The target is a MarR family winged helix-turn-helix transcriptional regulator from an unclassified Chitinophaga, or possibly one domain of it: MEKGIDLTPDMYFILRHLWGEQDGCRQQELADKTDKDKASLTKLIDNLEKRVLVRRSVDGEDRRSKRVWLTNDGKNLKQIVYPLALQVVETAEAGVNKEDILRVKETLDQLVSNLRRG

Our starting design is a minibinder of 77 residues: SSERRRRIRALLREAFNRLAEAAGRGEPPTPEVVERVREALEIAERLAESEEELRELIEDGLVAGAFKLEKLRRARS

Backbone model:
Amino acid sequence: MEKGIDLTPDMYFILRHLWGEQDGCRQQELADKTDKDKASLTKLIDNLEKRVLVRRSVDGEDRRSKRVWLTNDGKNLKQIVYPLALQVVETAEAGVNKEDILRVKETLDQLVSNLRRG
Amino acid sequence: SSERRRRIRALLREAFNRLAEAAGRGEPPTPEVVERVREALEIAERLAESEEELRELIEDGLVAGAFKLEKLRRARS
């Protein structure tokens, strides 16, 4: 049996920021942008690293500071998400009335916009 | 407040996972899945404390469904 993609909501939230404008940023900057304390963010990054979706490097100018980078697998996950999310929404549209699904469709549009900007 | 968000997230993830299962079979959702989706969205809209929070929780559920669909398709190929 194939395990598939298993991310917590917080891990996805970090990836979303990295897919956007935060790839390669310092860990402290990422903590600030995601409104997480350093310990919480460190745990999330550890979990993403275990899944080979990100890696860390020591900052060239401040050795106490680390930068967080998407791996190729982390970048590829970005490209997988939208087509699959679109199919889920299309399936919902086959049964769920338009008014109830409208917010989901708006969220999909935002997701597409965020992916293209990254 | 953290428990509230966790509950909303769980409901949305479950609903979108059921949608992903239907998508994986190439079938429309059953009436039971439709009602679960409607109910989860209704609860999320009522309990979310801002538009931004609602959008983030819906995005999380949608992405969870997308990942579920990917898993199901890999298992079938």

The site is a largely hydrophobic stretch of target helices, running from Leu77 to Thr107 and a little beyond, together with the target's N-terminal region around Ile5 and Tyr12. The binder lays its third helix along this surface, while its first two helices cover the area near target Thr91 and Val96. Every structure and verdict here comes from prediction, with no experiment behind it. All replacements are in the binder, and each mutant is compared with the best so far, which we call the working design.

We begin with Arg55 to Val and Phe67 to Ala, and predicted binding is much weaker. Phe67 lies against target Ile5, Leu7, Leu77 and Val81, whereas alanine reaches just Tyr12. Position 55 gives up target Gln110, the pose shifts, and binder Glu51 loses its salt bridge to target Arg103. Shortening two side chains on the third helix may loosen its seating, but we cannot divide the blame.

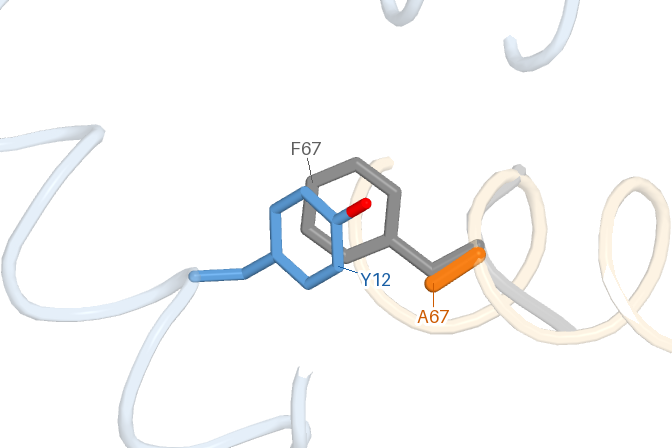
Phe67 to Ala near target Tyr12, with the old binder laid onto the new pose; old side chains are gray, new ones orange and target residues blue. In every panel, a dashed line is a polar contact in that particular model; some don't hold up in repeat predictions, and the text doesn't count them.

Ser2 to Arg, Ala23 to Leu and Ala66 to Gly make a far poorer predicted binder. The model cannot place it reliably, so there are no new contacts to read. In the working design, Ser2 has no steady partner, Ala23 rests on target Thr91, and Ala66 sits against target Leu84 and Ala85.

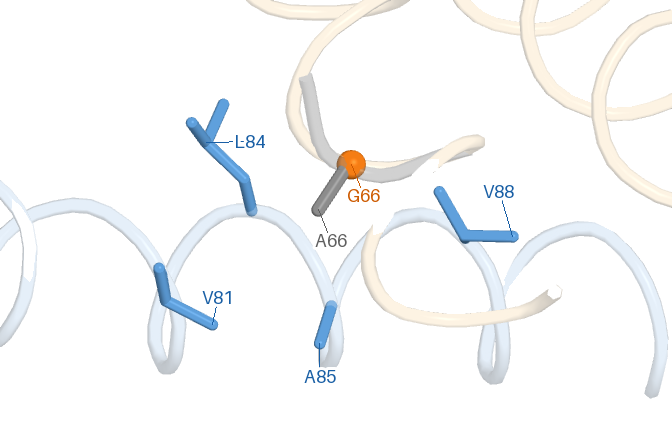
Ala66 to Gly, laid onto the earlier pose, with target Val81, Leu84, Ala85 and Val88.

With Phe16 to Tyr, Glu51 to Lys and Leu54 to Met, predicted affinity is much lower. The binder adopts a different pose. Position 16 leaves target Val104 and only grazes Ala92, while positions 51 and 54 move from target Arg103 toward Glu93. A lysine would repel the arginine that Glu51 pairs with, which could contribute, as could the new hydroxyl in a greasy spot.

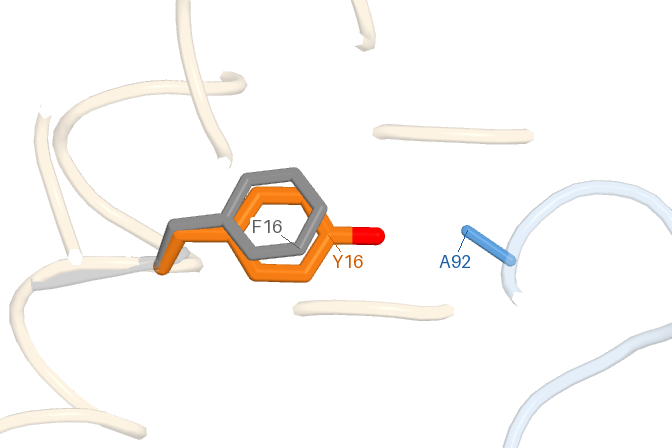
Phe16 to Tyr beside target Ala92, with the old binder laid onto the new pose.

Next come Leu19 to Phe, Pro29 to Thr and Lys71 to Glu, and by the model this mutant is far less likely to bind. No dependable complex emerges. The original leucine fits against target Val88 and Ala92, the loop proline against Thr91 and Gly95, and the lysine against Gly4. Crowding or a looser loop is plausible, though neither is demonstrated.

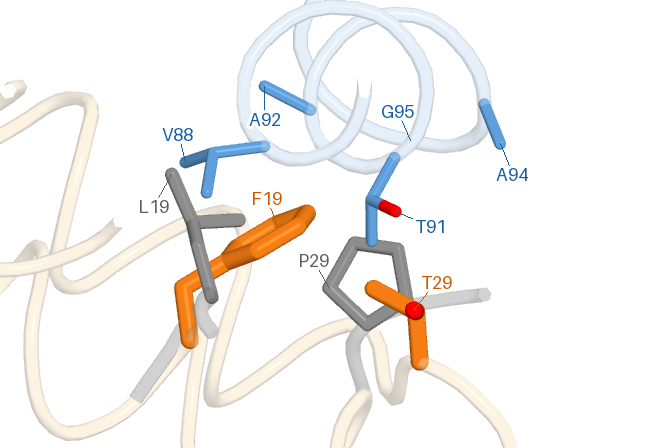
Leu19 to Phe and Pro29 to Thr, laid onto the earlier pose, with target Val88, Thr91, Ala92 and Gly95.

The combination of Phe16 to Arg, Ala66 to Gly and Arg74 to Asn is predicted to be very harmful. Again the placement is uncertain. Chemically, we put a charge where a ring meets target Val104, and remove the arginine that forms a salt bridge with target Glu2. Either could be costly.

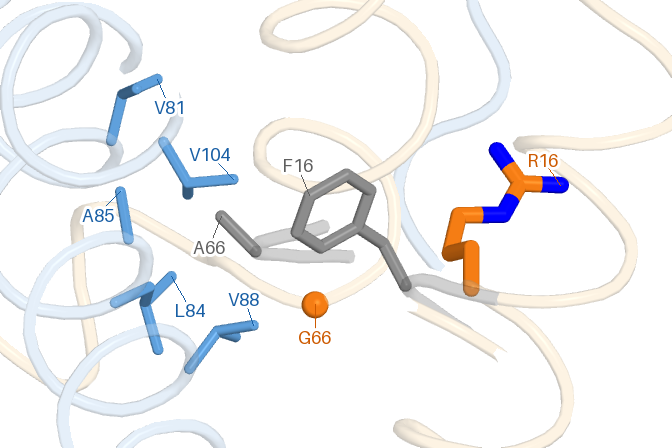
Ala66 to Gly and Phe16 to Arg, laid onto the earlier pose, with target Leu84, Ala85 and Val104.

Now take Glu59 to Phe, Ala66 to Gly and Glu70 to Tyr: predicted binding is stronger. Position 59 trades a hydrogen bond to target Tyr12 and a salt bridge to Arg16 for ring contacts with Arg16, Tyr82, Leu111 and Leu115. Tyr70 keeps the glutamate's partners, target Ile5 and Leu84, adds Gly4, Leu77 and Ile80, and hydrogen-bonds to the backbone of Met1 and Lys3. Aromatic rings seem to suit these greasy surroundings. Gly66 only brushes the target helix, but evidently can be accommodated. All three replacements enter the working design.

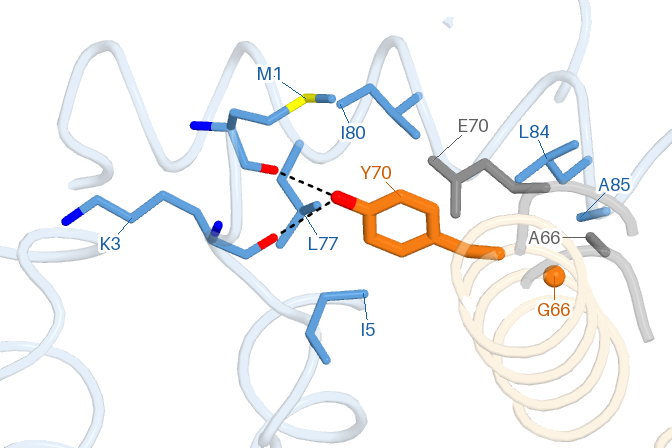
Glu70 to Tyr and Ala66 to Gly, with target Met1, Lys3, Ile5, Leu77, Ile80, Leu84 and Ala85.

Phe59 to Glu, a reversal, together with Phe67 to Ile leaves predicted affinity about the same. Glu59 recovers its salt bridge with target Arg16 and still reaches Leu111. Ile67 holds target Tyr12 and Val81 but lets go of Leu7, Trp19 and Leu77. Unless the two effects cancel, neither phenylalanine is essential, which points toward position 70 or 66 for the preceding gain. We keep the working design.

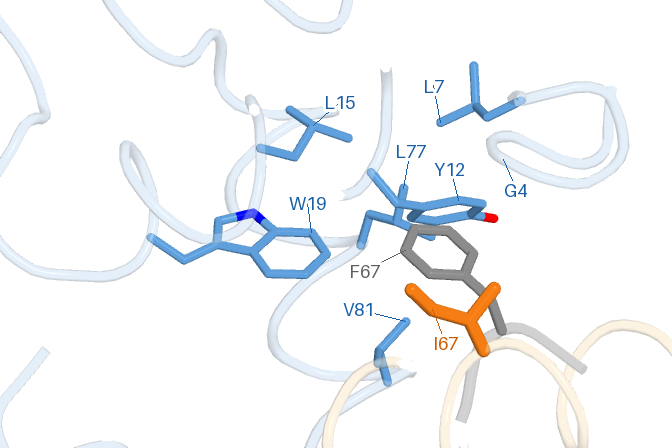
Phe67 to Ile, with target Leu7, Tyr12, Trp19, Leu77 and Val81.

Arg9 to Lys, Gly65 to Lys and Phe67 to Trp give much weaker predicted binding. Position 9 loses target Phe13 and a salt bridge to Asp35. Lys65 lies against target Leu84, where the glycine only skims Val88. As the pose shifts, Trp67 leaves target Tyr12, Trp19 and Val81 for a patch including Asp6, Arg51 and Leu53. The added bulk may keep the third helix from settling as before.

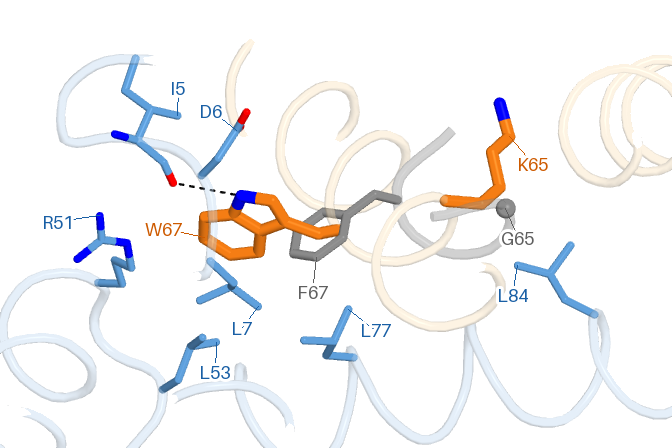
Phe67 to Trp and Gly65 to Lys, with the old binder laid onto the new pose, among target Asp6, Leu7, Arg51, Leu53, Leu77 and Leu84.

Changing Ala23 to Lys and Gly66 to Ser makes the binder far less likely to bind, by the model. Yet both gain polar contacts: Lys23 forms a salt bridge with target Glu90, and Ser66 hydrogen-bonds to the backbone of target Ala85. Elsewhere, Tyr70 loses its bond to the target's Lys3 backbone, and Arg55 its bond to Gln110. Perhaps larger side chains at these close approaches disturb the wider fit.

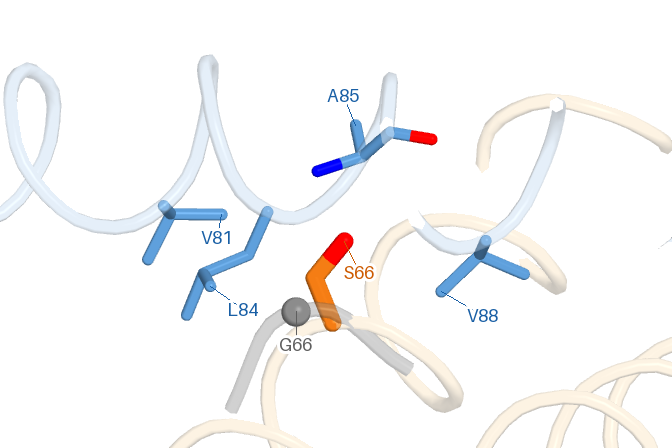
Gly66 to Ser, with target Val81, Leu84, Ala85 and Val88.

For Glu27 to His, Leu62 to Pro and Arg74 to Asn, predicted affinity is far lower. The model finds no convincing arrangement. Glu27 hardly meets the target, but Leu62 contacts target Val89 and Leu111 from the middle of the third helix, where a proline would interrupt backbone hydrogen bonding. That is a natural suspect, although the partner of target Glu2 disappears too.

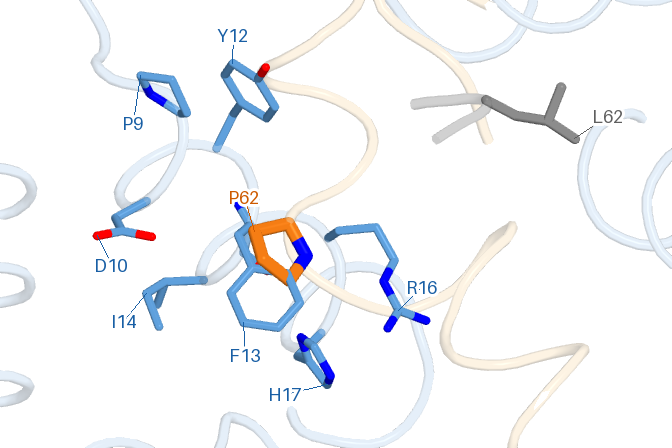
Leu62 to Pro, laid onto the earlier pose, with target Tyr12, Phe13, Arg16 and His17.

Ile58 to Leu with Lys71 to Asp is a poorer predicted binder. Position 58 moves from target Leu111 to Thr107, and position 71 remains only lightly engaged with Ile5. Nearby, Tyr70 loses its bond to the target's Lys3 backbone and Arg74 its salt bridge with Glu2. The new negative charge may unsettle this hold on the target's N-terminus.

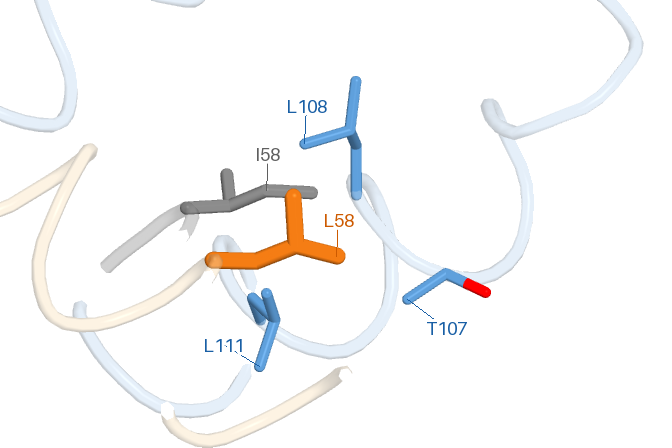
Ile58 to Leu, with target Thr107, Leu108 and Leu111.

When we change Ala20 to Trp and Tyr70 to Arg, predicted binding is far weaker. We get no trustworthy structure. Ala20 sits just at the edge of target Val88, perhaps with too little room for tryptophan, and arginine seems an awkward substitute for a ring among target Ile5, Leu77, Ile80 and Leu84.

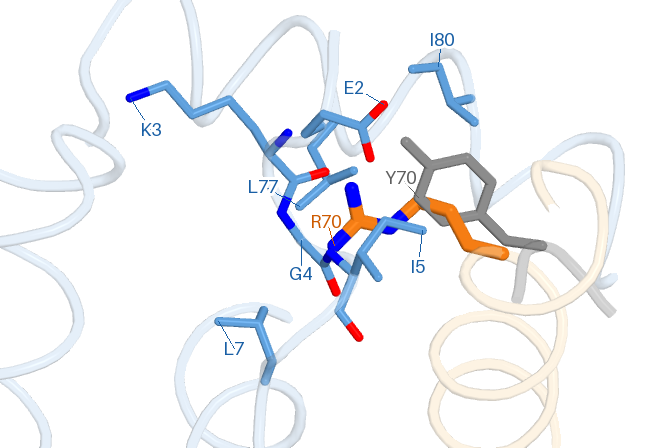
Tyr70 to Arg, laid onto the earlier pose, with target Lys3, Gly4, Ile5, Leu77 and Ile80.

Ala64 to Leu, Gly65 to Ala and Phe67 to Ala are together predicted to be helpful. Leu64 keeps target Tyr12 and extends to Pro9, and Ala65 turns a glancing approach to Val88 into a real contact. Ala67 surrenders the ring's broad patch and only grazes target Val81. That same replacement appears in our first mutant, so its effect may depend on its company; here the new packing next door could compensate. This becomes the working design.

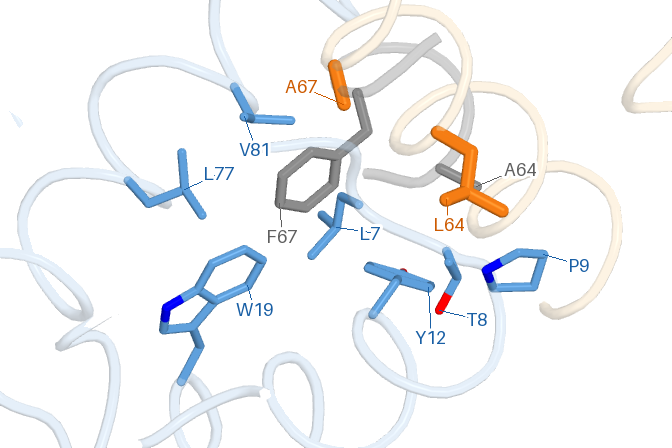
Phe67 to Ala and Ala64 to Leu, with target Leu7, Pro9, Tyr12, Trp19, Leu77 and Val81.

With Arg9 to Val, Ala23 to Leu and Glu45 to Asp, we have a much poorer predicted binder. Its position on the target is unresolved. In the working design, Arg9 leans on target Phe13, Ala23 on Thr91, and Glu45 has no regular partner. Each enlargement of Ala23 so far accompanies a large loss, suggesting limited room, though it never comes alone.

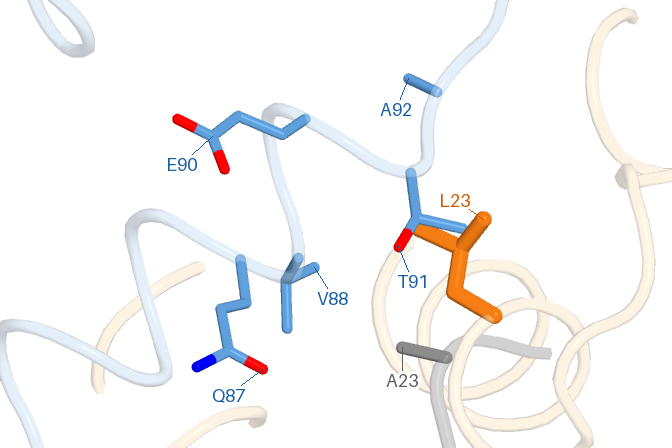
Ala23 to Leu, laid onto the earlier pose, with target Gln87, Val88, Glu90, Thr91 and Ala92.

Ala10 to Glu and Val34 to Arg lower predicted affinity sharply. Position 10 has no steady target contact before or after. Val34 meets target Val96, whereas the arginine lies against Gly95 and hydrogen-bonds to the backbone of Ala94. Losing the valine pairing is the visible suspect, but the glutamate could also act within the binder.

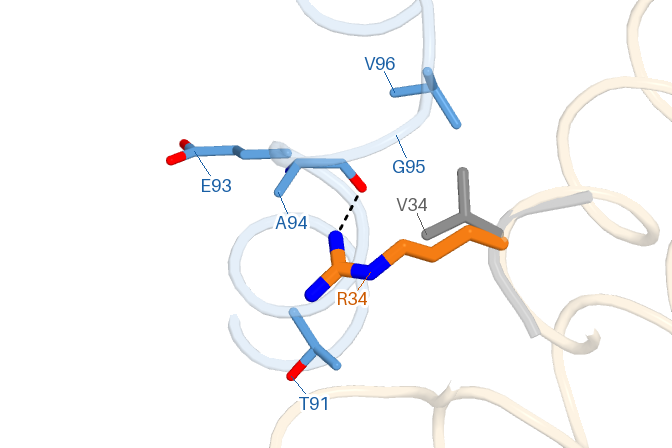
Val34 to Arg, with target Ala94, Gly95 and Val96.

Ser2 to Arg and Leu62 to Ala make the binder more likely to bind, by the model. Arg2 reaches target Asp35, where serine has no lasting contact. Leu62 presses against target Val89 and Val104, while alanine only skims Ala85, Val89 and Leu108. Elsewhere, binder Arg13 and Arg55 gain salt bridges to target Asp10 and Asp100, and Ala23 leaves Thr91. The smaller side chain may let the helices resettle, with the arginines meeting acidic partners. We carry both replacements forward.

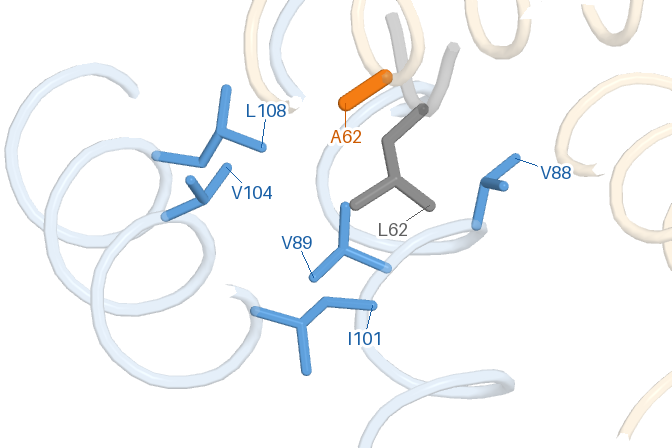
Leu62 to Ala, with target Val88, Val89, Val104 and Leu108.

Leu69 to Tyr and Tyr70 to Leu swap two neighbors, and the exchange is predicted to be very harmful. The model no longer settles on a complex. Leu69 fits against target Leu84 and Val88, where a ring might be crowded. Leucine at 70 stays hydrophobic but cannot supply the tyrosine's hydrogen bonds to target Glu2 and the Lys3 backbone.

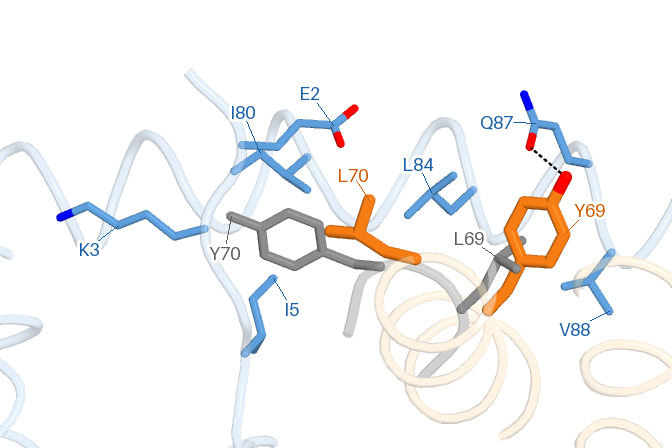
Tyr70 to Leu and Leu69 to Tyr, laid onto the earlier pose, with target Glu2, Lys3, Ile5, Ile80, Leu84 and Val88.

With Arg2 to Tyr, Ala67 to Gly and Arg74 to Gln, predicted binding is weaker. Tyr2 still meets target Asp35, but without a complementary charge, and Gly67 loosens the contact with Tyr12. Gln74 keeps target Ile5 while losing the salt bridge to Glu2. The bridges to target Asp10 and Asp100 vanish as well, so poorer charge pairing is a reasonable reading.

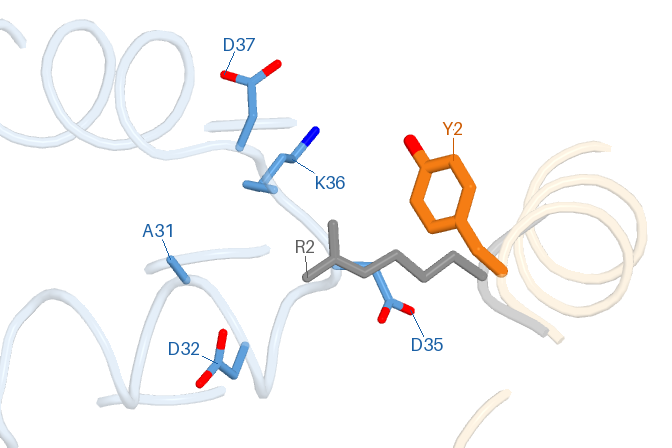
Arg2 to Tyr, with target Asp32, Asp35, Lys36 and Asp37.

The best design overall is therefore the working design that gains Arg2 and Ala62, with this sequence: SRERRRRIRALLREAFNRLAEAAGRGEPPTPEVVERVREALEIAERLAESEEELRELIFDGAVLAGAKLYKLRRARS

It carries Ser2 to Arg, Glu59 to Phe, Leu62 to Ala, Ala64 to Leu, Gly65 to Ala, Ala66 to Gly, Phe67 to Ala and Glu70 to Tyr. It is a far better predicted binder than the start, and the model is confident of its interface.

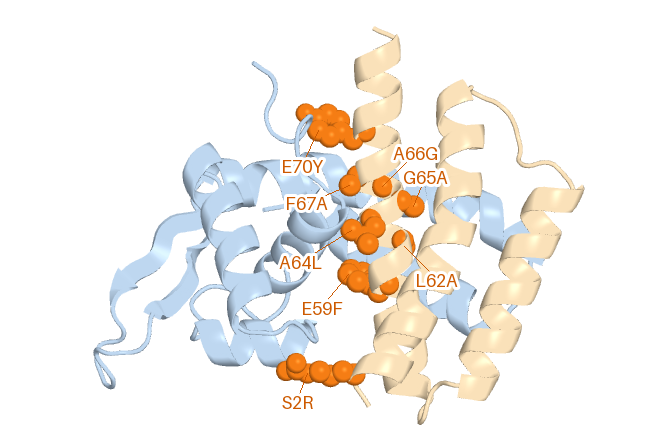
The whole final complex, with the target pale blue, the binder pale orange and side chains that differ from the start as orange spheres.

So what does this target want? Since the replacements come in groups, we read patterns across mutants. The predictions favor a third helix with hydrophobic side chains of well-matched size. Tyr70 has the best case, combining a ring against target Ile5, Ile80 and Leu84 with hydrogen bonds to the N-terminus. Leu64 covers target Tyr12 and Phe13, Leu69 covers Leu84 and Val88, and Ile58 meets Val104. Phe59 makes broad contacts around target Tyr82 and Leu111, though glutamate appears tolerable. Between these, the favored design has small residues at 62, 65, 66 and 67. On the other helices it keeps Phe16, Leu19 and Val34 against target Ile101, Val88 and Val96, respectively.

Around the edges, the predictions favor arginines facing the target's acids: binder positions 2, 5 and 9 toward Asp35, 13 toward Asp10, 55 toward Asp100 and 74 toward Glu2. They argue against bulk at binder positions 20 and 23, charges at 16, 34 and 65, proline within the third helix, and giving up Tyr70 or Arg74. And they suggest judging any new salt bridge or hydrogen bond by what happens across the rest of the interface.